The target is the protein-export chaperone SecB from Pseudomonadales.

Target sequence: MKLSALQLKHYHYSHLQLESVDSEQLVGKEPSSPYWVPSANKIQTTITVGEPETQEVASQYAFVMSLQLSYQEKDFPYKFVVALDGVFVCNEKEELTDSFQHELVVNATSILYSTVREQLLTLSSRQKFGPLMLPSLDFKSLQRADSDKES

Starting minibinder: EEEEEEELEERLREIIRRMAEVYRQIAERGSELDLEEFQRLLVEVLRKNGFKVLLLTVDSSSV

Predicted complex (target, then binder):
């Protein structure tokens, strides 16, 4: 078995809130089977990446990522607000092109997202409404939303 | 070879320590922030600690 070039060195939750919400709009609603699965296009998703301005170690790339997810819909029995932060290092000696950086960010996002999925599933499994499971998402379509103009 | 690798590891530990300091500053300042406030705080703290910030989202036209 071979180590991945991208390694998660540290992570923690800055926000982890899951709330069971009982409302009249849940009358007659059932989980899809056997999980409550949020609608993918209604999951609010924001990714913040921080990289050191001076990376004198050209053969390695280090960055921090915060994956922020939230969901609140009236016909869904769970509200959640999550920010999971991770520190990533790429140890391969490769040129840091925009394409390679994007690949690293996509992979890092997938790692953090899968972690949140399991955490929310675990937290919800003993709740009145039953387990909540995040859907699989395609992060290849991630694009920059710089604060100046592209938000 | 081992000496060069040790110097590289020390530099990586320094970068990781700077990143951990960012998260510590965030934890000291925000306990009840919504995600928008958290994002603004994160960007502010990252920039103050010498990080270039990249914001990403899923484009609705791509979903």
């Amino acid at each position: 078995m071979k180590l991945s070039a991208l390694q998660l060195k540290h992570y923690h939750y800055s926000h982890l809130q899951l709330e069971s919400v009982d409302s009249e709009q849940l009358v007659g609603k059932e989980p899809s089977s056997p999980y409550w699965v949020p609608s993918a296009n209604k999951i609010q998703t924001t990714i913040t990446v921080g990289e050191p301005e001076t990376q004198e170690v050209a053969s390695q790339y280090a960055f921090v990522m915060s994956l922020q997810l939230s969901y609140q819909e009236k016909d869904f029995p769970y509200k959640f607000v999550v920010a999971l932060d991770g520190v990533f290092v790429c140890n391969e000696k490769e040129e840091l092109t925009d394409s390679f950086q994007h690949e690293l960010v996509v992979n890092a996002t997938s790692i953090l997202y899968s972690t949140v999925r399991e955490q929310l599933l675990t937290l919800s499994s003993r709740q009145k409404f039953g387990p909540l499971m995040l859907p699989s998402l395609d992060f290849k379509s991630l694009q920059r939303a710089d604060s100046d103009k592209e938000s | 070879e081992e000496e060069e690798e040790e110097e590289l590891e020390e530099r990586l530990r320094e970068i990781i320590r700077r990143m951990a300091e960012v998260y510590r500053q965030i934890a000291e300042r925000g306990s009840e922030l919504d995600l928008e406030e958290f994002q603004r705080l994160l960007v502010e703290v990252l920039r103050k600690n010498g990080f270039k910030v990249l914001l990403l989202t899923v484009d609705s036209s791509s979903v």

Nothing was measured in a lab: the structures are predicted, and each effect is judged from the computed interface.

## Trial 1

What does Leu8→Met + Gln39→Leu, one swap in each binder helix, do to the starting template?

It is predicted to destabilize the complex. Leu8 rested against target Gln60, while Gln39 grazed target Thr46, Thr48 and Gln68. The variant cannot be placed reliably, so contacts offer no explanation.

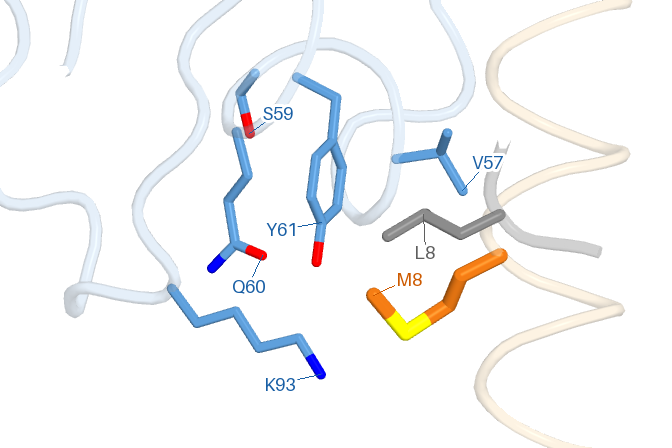
Leu8→Met near target Ser59 and Gln60, with the old side chain gray, the new orange and target residues blue. These views use one predicted model apiece and draw its polar contacts as dashes; a bond that most other predictions lack is treated as absent in the text.

## Trial 2

What about Glu5→Asp + Gln39→Arg, again one per helix?

The pair is predicted to stabilize the complex and joins the template. Glu5 had no lasting contact, whereas the shorter Asp5 hydrogen-bonds to target Ser59 and touches target Gln60. Arg39 still only grazes SecB, though neither swap is tested alone.

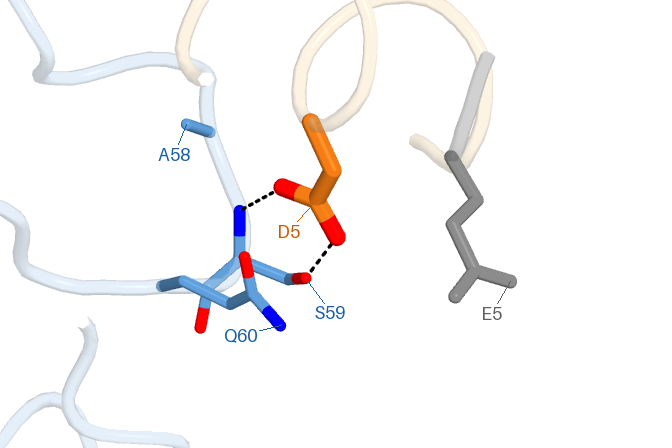
Glu5→Asp beside target Ser59 and Gln60, with the old binder overlaid on the new pose.

## Trial 3

How does Arg47→Tyr + Phe51→Gln, in the second helix and the strand, fare?

Strong destabilization is predicted. Arg47 formed a salt bridge with target Asp148, and Phe51 covered target Gly50, Glu51 and Pro52. No reliable pose emerges, plausibly because both the charge and the strand's aromatic packing are gone.

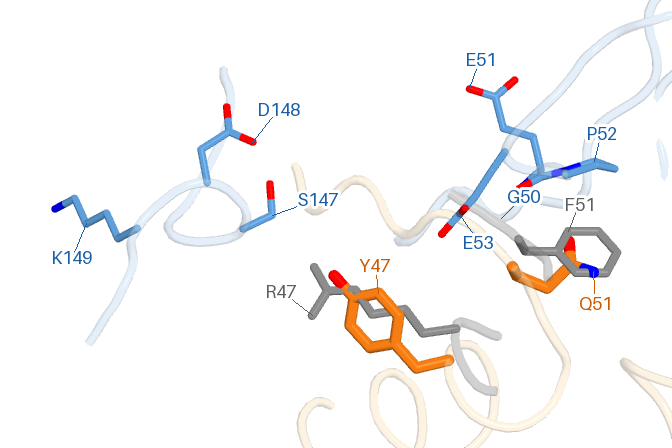
Arg47→Tyr + Phe51→Gln near target Pro52 and Asp148.

## Trial 4

What follows from Arg11→Gln + Ile15→Ala in the first helix?

The swaps are predicted to destabilize the complex. Position 11 hardly reaches SecB either way. Ile15 leaned on target Val64, but alanine only skims target Ala62, suggesting lost hydrophobic filling. The binder shifts, and its Asp5 releases target Ser59.

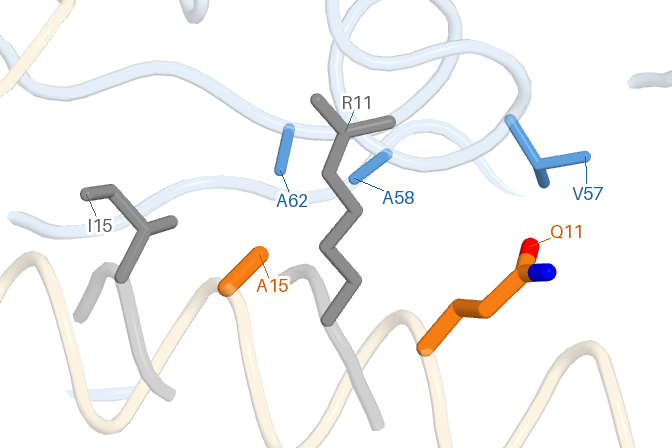
Arg11→Gln + Ile15→Ala near target Ala58 and Ala62, with the old binder overlaid on the new pose.

## Trial 5

What happens with Leu8→Asp + Lys52→Arg + Leu54→Lys + Val58→Asn, spanning the first helix, strand and tail?

Together they are predicted to stabilize the complex, and all are kept. In a shifted pose, Asp8 trades nonpolar packing for a hydrogen bond to target Ser59, which binder Asp5 releases. Arg52 and Lys54 gain salt bridges to target Glu51. Lys54 also hydrogen-bonds to target Gln101, despite SecB's positive Arg144 nearby, and Asn58 adds bonds to the target backbone at Ile43 and Thr45. Better polar pairing is a plausible shared cause.

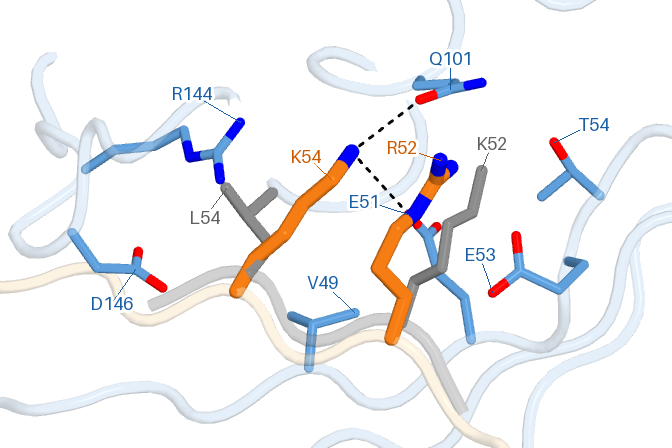
Lys52→Arg + Leu54→Lys among target Glu51, Gln101 and Arg144.

## Trial 6

How does the complex respond to Lys54→Val + Thr57→Ser in the strand?

It is predicted to lose stability. Valine keeps the backbone pairing with target Val49 but cannot replace lysine's bonds to target Glu51 and Gln101. Ser57 loses a backbone bond to target Gln143, which may also contribute.

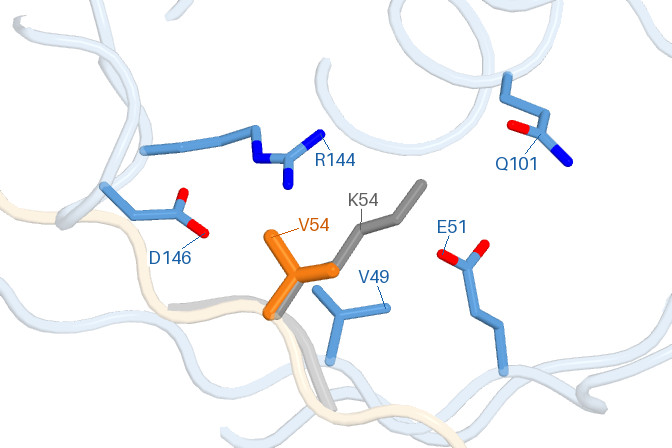
Lys54→Val near target Val49, Glu51 and Gln101.

## Trial 7

What comes of Arg39→Leu + Leu56→Asn, in the second helix and strand?

They are predicted to destabilize the complex greatly, leaving no dependable pose. Arg39 lay against target Gln68, and Leu56 against target Ile47 and Leu142. Polar asparagine probably suits that greasy patch poorly, although Leu39 also featured in trial 1's loss.

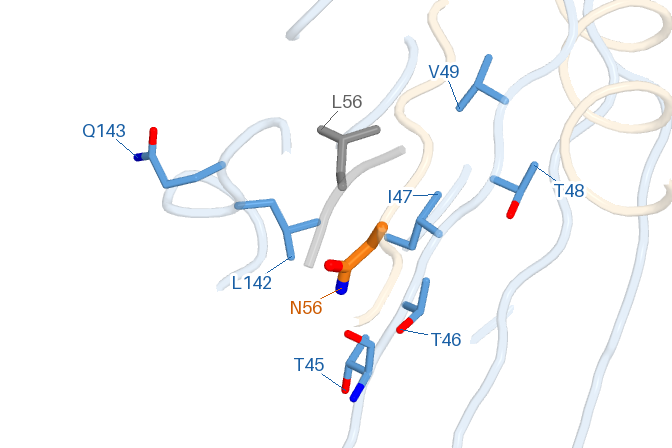
Leu56→Asn near target Ile47 and Leu142, with the variant overlaid on the template's pose.

## Trial 8

And Leu35→Val + Lys54→Glu, in the same two segments?

Predicted stability falls. Leu35 contacted target Gln68 and Val81, while the shorter valine scarcely reaches the latter. Glu54 gains a salt bridge to target Arg144 but forfeits target Glu51 and Gln101, and the pose shifts. The new charge pair apparently cannot cover the losses.

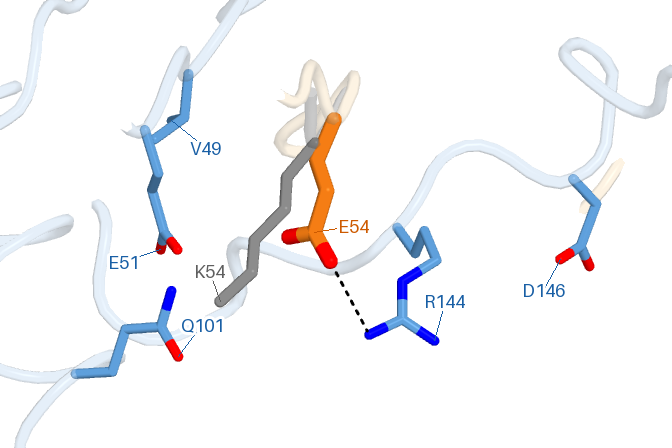
Lys54→Glu among target Glu51, Gln101 and Arg144.

## Trial 9

What is the effect of Phe38→Pro + Lys54→Leu?

This pair is predicted to destabilize the complex. In the second helix, Phe38 covered target Ser14 and Ala83. Proline merely brushes target Gln68 and tends to disrupt helices. Leu54 lacks lysine's side-chain bonds, and the binder moves, so both swaps could matter.

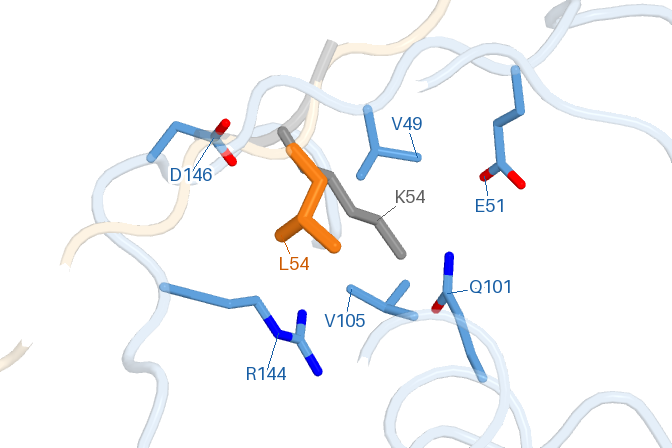
Lys54→Leu near target Glu51, Gln101 and Arg144.

## Trial 10

Where does Asp5→Glu + Thr57→Arg, in the first helix and strand, lead?

To a complex predicted to be less stable. Asp5 now pairs with target Lys93 in the template, a salt bridge Glu5 loses. Arg57 reaches target Thr46 and Ala145 but drops threonine's bond to the backbone of target Thr45. Shorter side chains may fit both sites better.

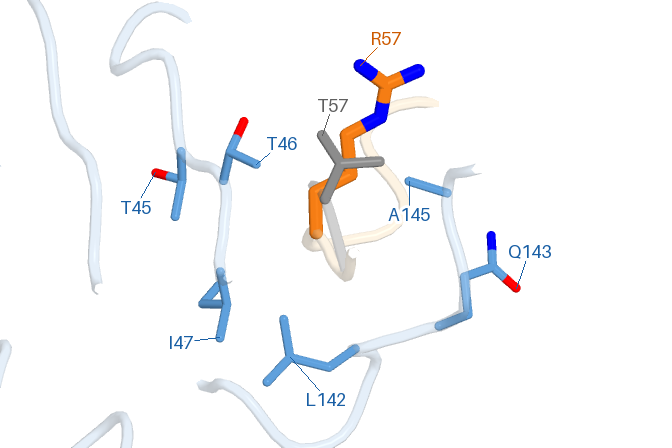
Thr57→Arg beside target Thr45, Thr46 and Ala145.

## Trial 11

What does Glu1→Leu + Ile16→Met do at the binder's tip and first helix?

Predicted stability is essentially unchanged, so the template stays. Neither residue at position 1 holds SecB. Met16 packs against target His10 and Val87, where isoleucine barely reached the latter, but packing lost by binder Leu12, Met19 and Tyr23 may offset that.

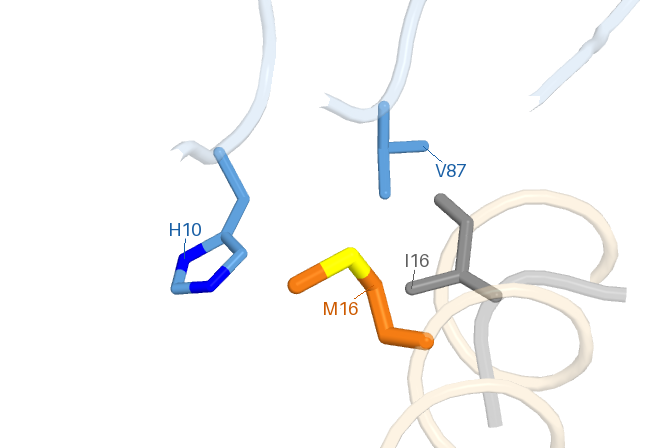
Ile16→Met beside target His10 and Val87.

## Trial 12

How does Asp5→Trp + Phe38→Thr, one swap per helix, turn out?

It is predicted to destabilize the complex. Trp5 loses the salt bridge to target Lys93. Thr38 hydrogen-bonds to target His15 but leaves target Ser14 and Ala83, perhaps a poor exchange for a broad ring.

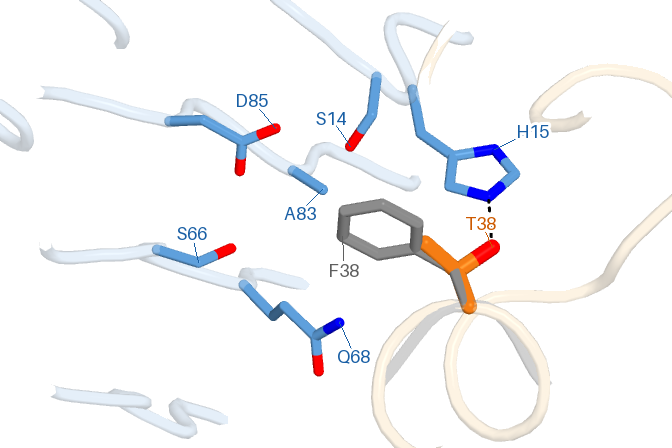
Phe38→Thr near target Ser14, His15 and Ala83.

## Trial 13

What about the strand neighbours Leu55→Asn + Leu56→Ile?

A large loss of stability is predicted. Asn55 gains a hydrogen bond to target Thr48 but loses the backbone's links to target Ala145 and Asp146. Ile56 still pairs with the backbone of target Ile47 but no longer packs against it, hinting that shape matters alongside hydrophobicity.

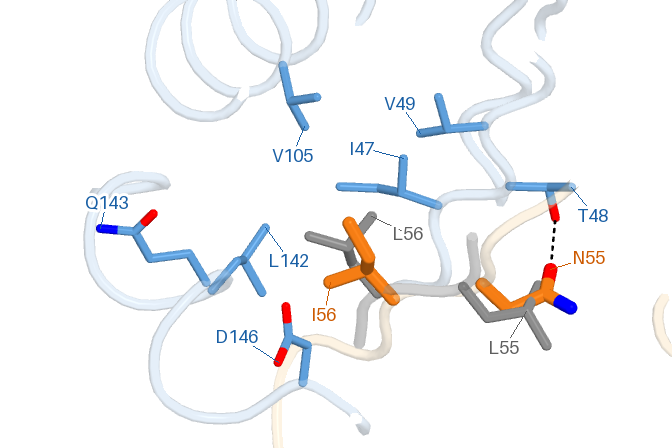
Leu55→Asn + Leu56→Ile near target Ile47, Thr48 and Leu142.

## Trial 14

What happens with Leu35→Gln + Arg39→Thr in the second helix?

The swaps are predicted to destabilize the complex sharply. Packing against target Gln68 and Val81 gives way to hydrogen bonds, from Gln35 to target Ser70 and Thr39 to target Gln68. Such bonds compete with water and may not repay the lost packing.

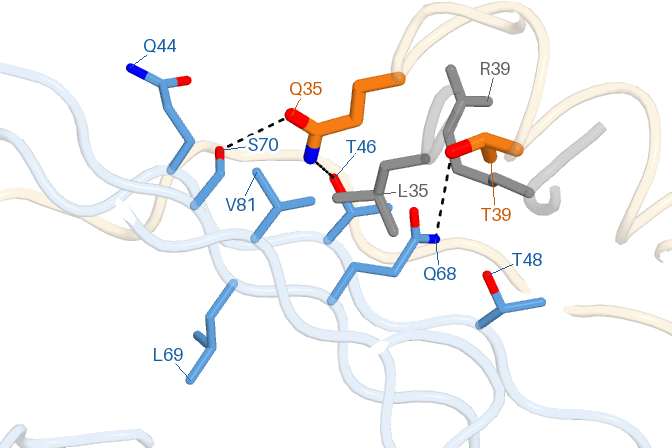
Leu35→Gln + Arg39→Thr facing target Gln68, Ser70 and Val81.

## Trial 15

How does Ile15→Leu + Arg52→Leu, in the first helix and strand, compare?

The complex is predicted to be destabilized. Leu15 keeps target Pro52 and adds target Ala62. Leu52 retains its backbone pairing, but binder positions 52 and 54 both lose their salt bridges to target Glu51, a plausible cost.

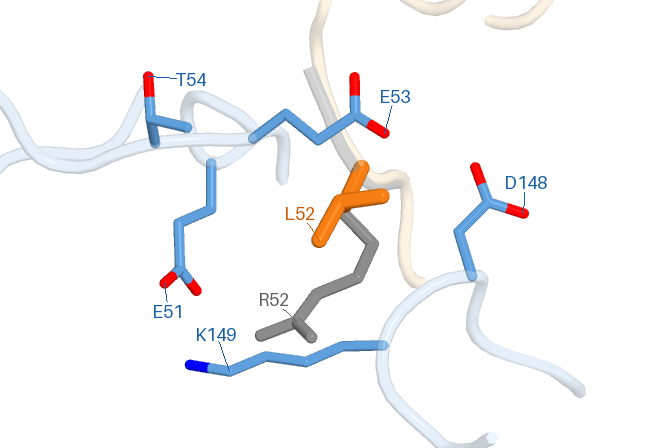
Arg52→Leu beside target Glu51 and Glu53.

## Trial 16

What results from Ile15→Lys + Leu35→Tyr + Phe51→Met + Leu55→Thr, across both helices and the strand?

The set is predicted to destabilize the complex severely. The original hydrophobic side chains covered target residues including Pro52, Val81 and Thr48. Without a trustworthy new pose, the damage cannot be apportioned.

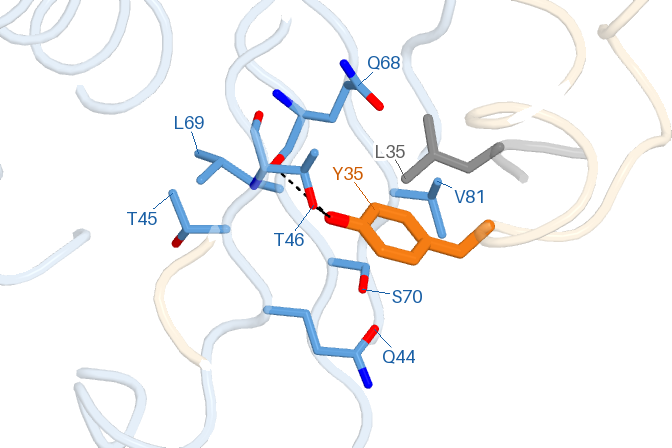
Leu35→Tyr near target Gln68, Ser70 and Val81.

## Trial 17

And Tyr23→Gln + Arg52→Leu, in the first helix and strand?

Predicted stability drops steeply. Tyr23 touched target His12, Val64 and Asp85, hydrogen-bonding to the last. In a shifted pose, Gln23 keeps only the histidine contact, and Leu52 again lacks the salt bridge. The larger loss than in trial 15 suggests position 23 matters.

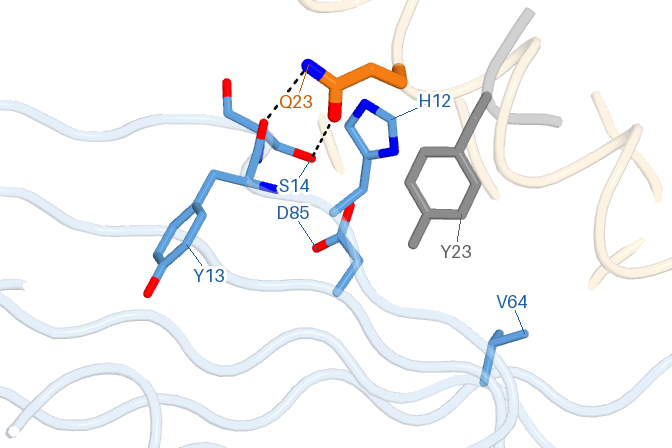
Tyr23→Gln among target His12, Val64 and Asp85.

## Trial 18

What does Leu12→Met + Tyr23→Leu do in the first helix?

It is predicted to stabilize the complex strongly and becomes the template. Met12 keeps target Val89 and adds target Val57 and Gln60. Leu23 gives up tyrosine's hydrogen bond but nestles against target Val64, Asp85 and Gly86, while its backbone bonds to target His12. Closer nonpolar fit may explain the joint gain.

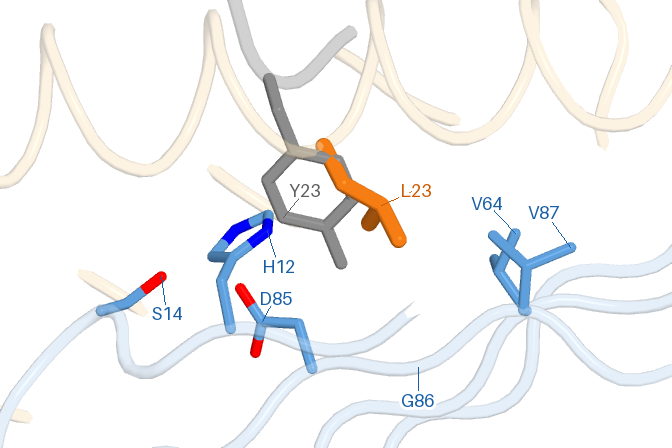
Tyr23→Leu among target Val64, Asp85 and Gly86.

## Trial 19

How does Leu23→Arg + Phe38→His + Lys54→Phe + Thr57→Asn, across helices and strand, fare?

It is predicted to destabilize the complex greatly. Arg23 leaves the patch around target Val64 for target His10 and His12, and His38 only skims SecB. Phe54 gains packing but loses the bond to target Gln101, while Asn57 loses that to target Thr45. Any of these could contribute.

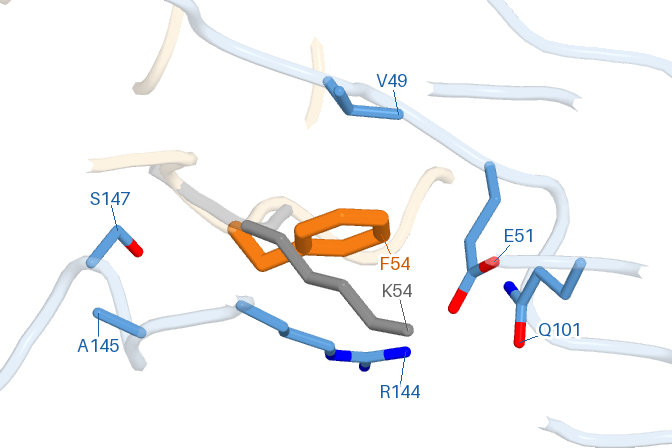
Lys54→Phe near target Val49, Gln101 and Arg144.

## What SecB wants

The best design comes from trial 18, includes the swaps of trials 2 and 5, and is predicted to form a far more stable complex than the starting binder.

Final sequence: EEEEDEEDEERMREIIRRMAEVLRQIAERGSELDLEEFRRLLVEVLRKNGFRVKLLTNDSSSV

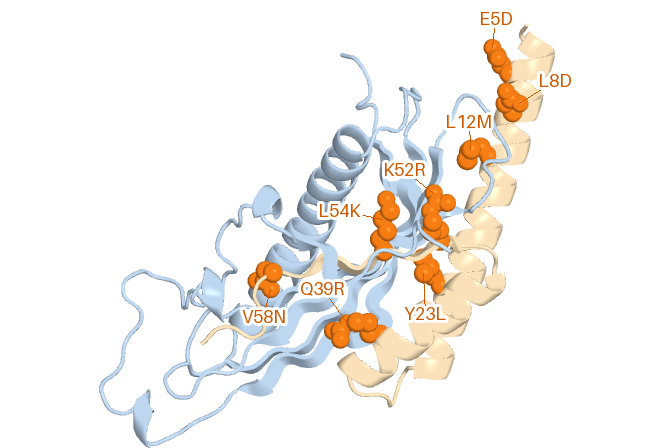
The final complex, with SecB pale blue, the binder pale orange and side chains changed from the start as orange spheres.

The predictions favor a binder strand that pairs with SecB's backbone along residues 45–51 and 143–145. It carries large hydrophobic side chains at Phe51, Leu55 and Leu56, positive Arg52 and Lys54 toward target Glu51 and Gln101, and short polar Thr57 and Asn58 to bond with the target backbone.

On the helices, they favor nonpolar Met12, Ile16, Met19 and Leu23 over target Val64, Val87 and Val89, with Leu35 and Phe38 over target Val81 and Ala83, and Arg39 beside target Gln68.

They disfavor polar replacements at binder positions 23, 35, 38, 51, 55 and 56, smaller side chains at 15, 35 and 38, and losing the positive charge at 52 or 54. Because every trial combines swaps, these single-position preferences remain inferences.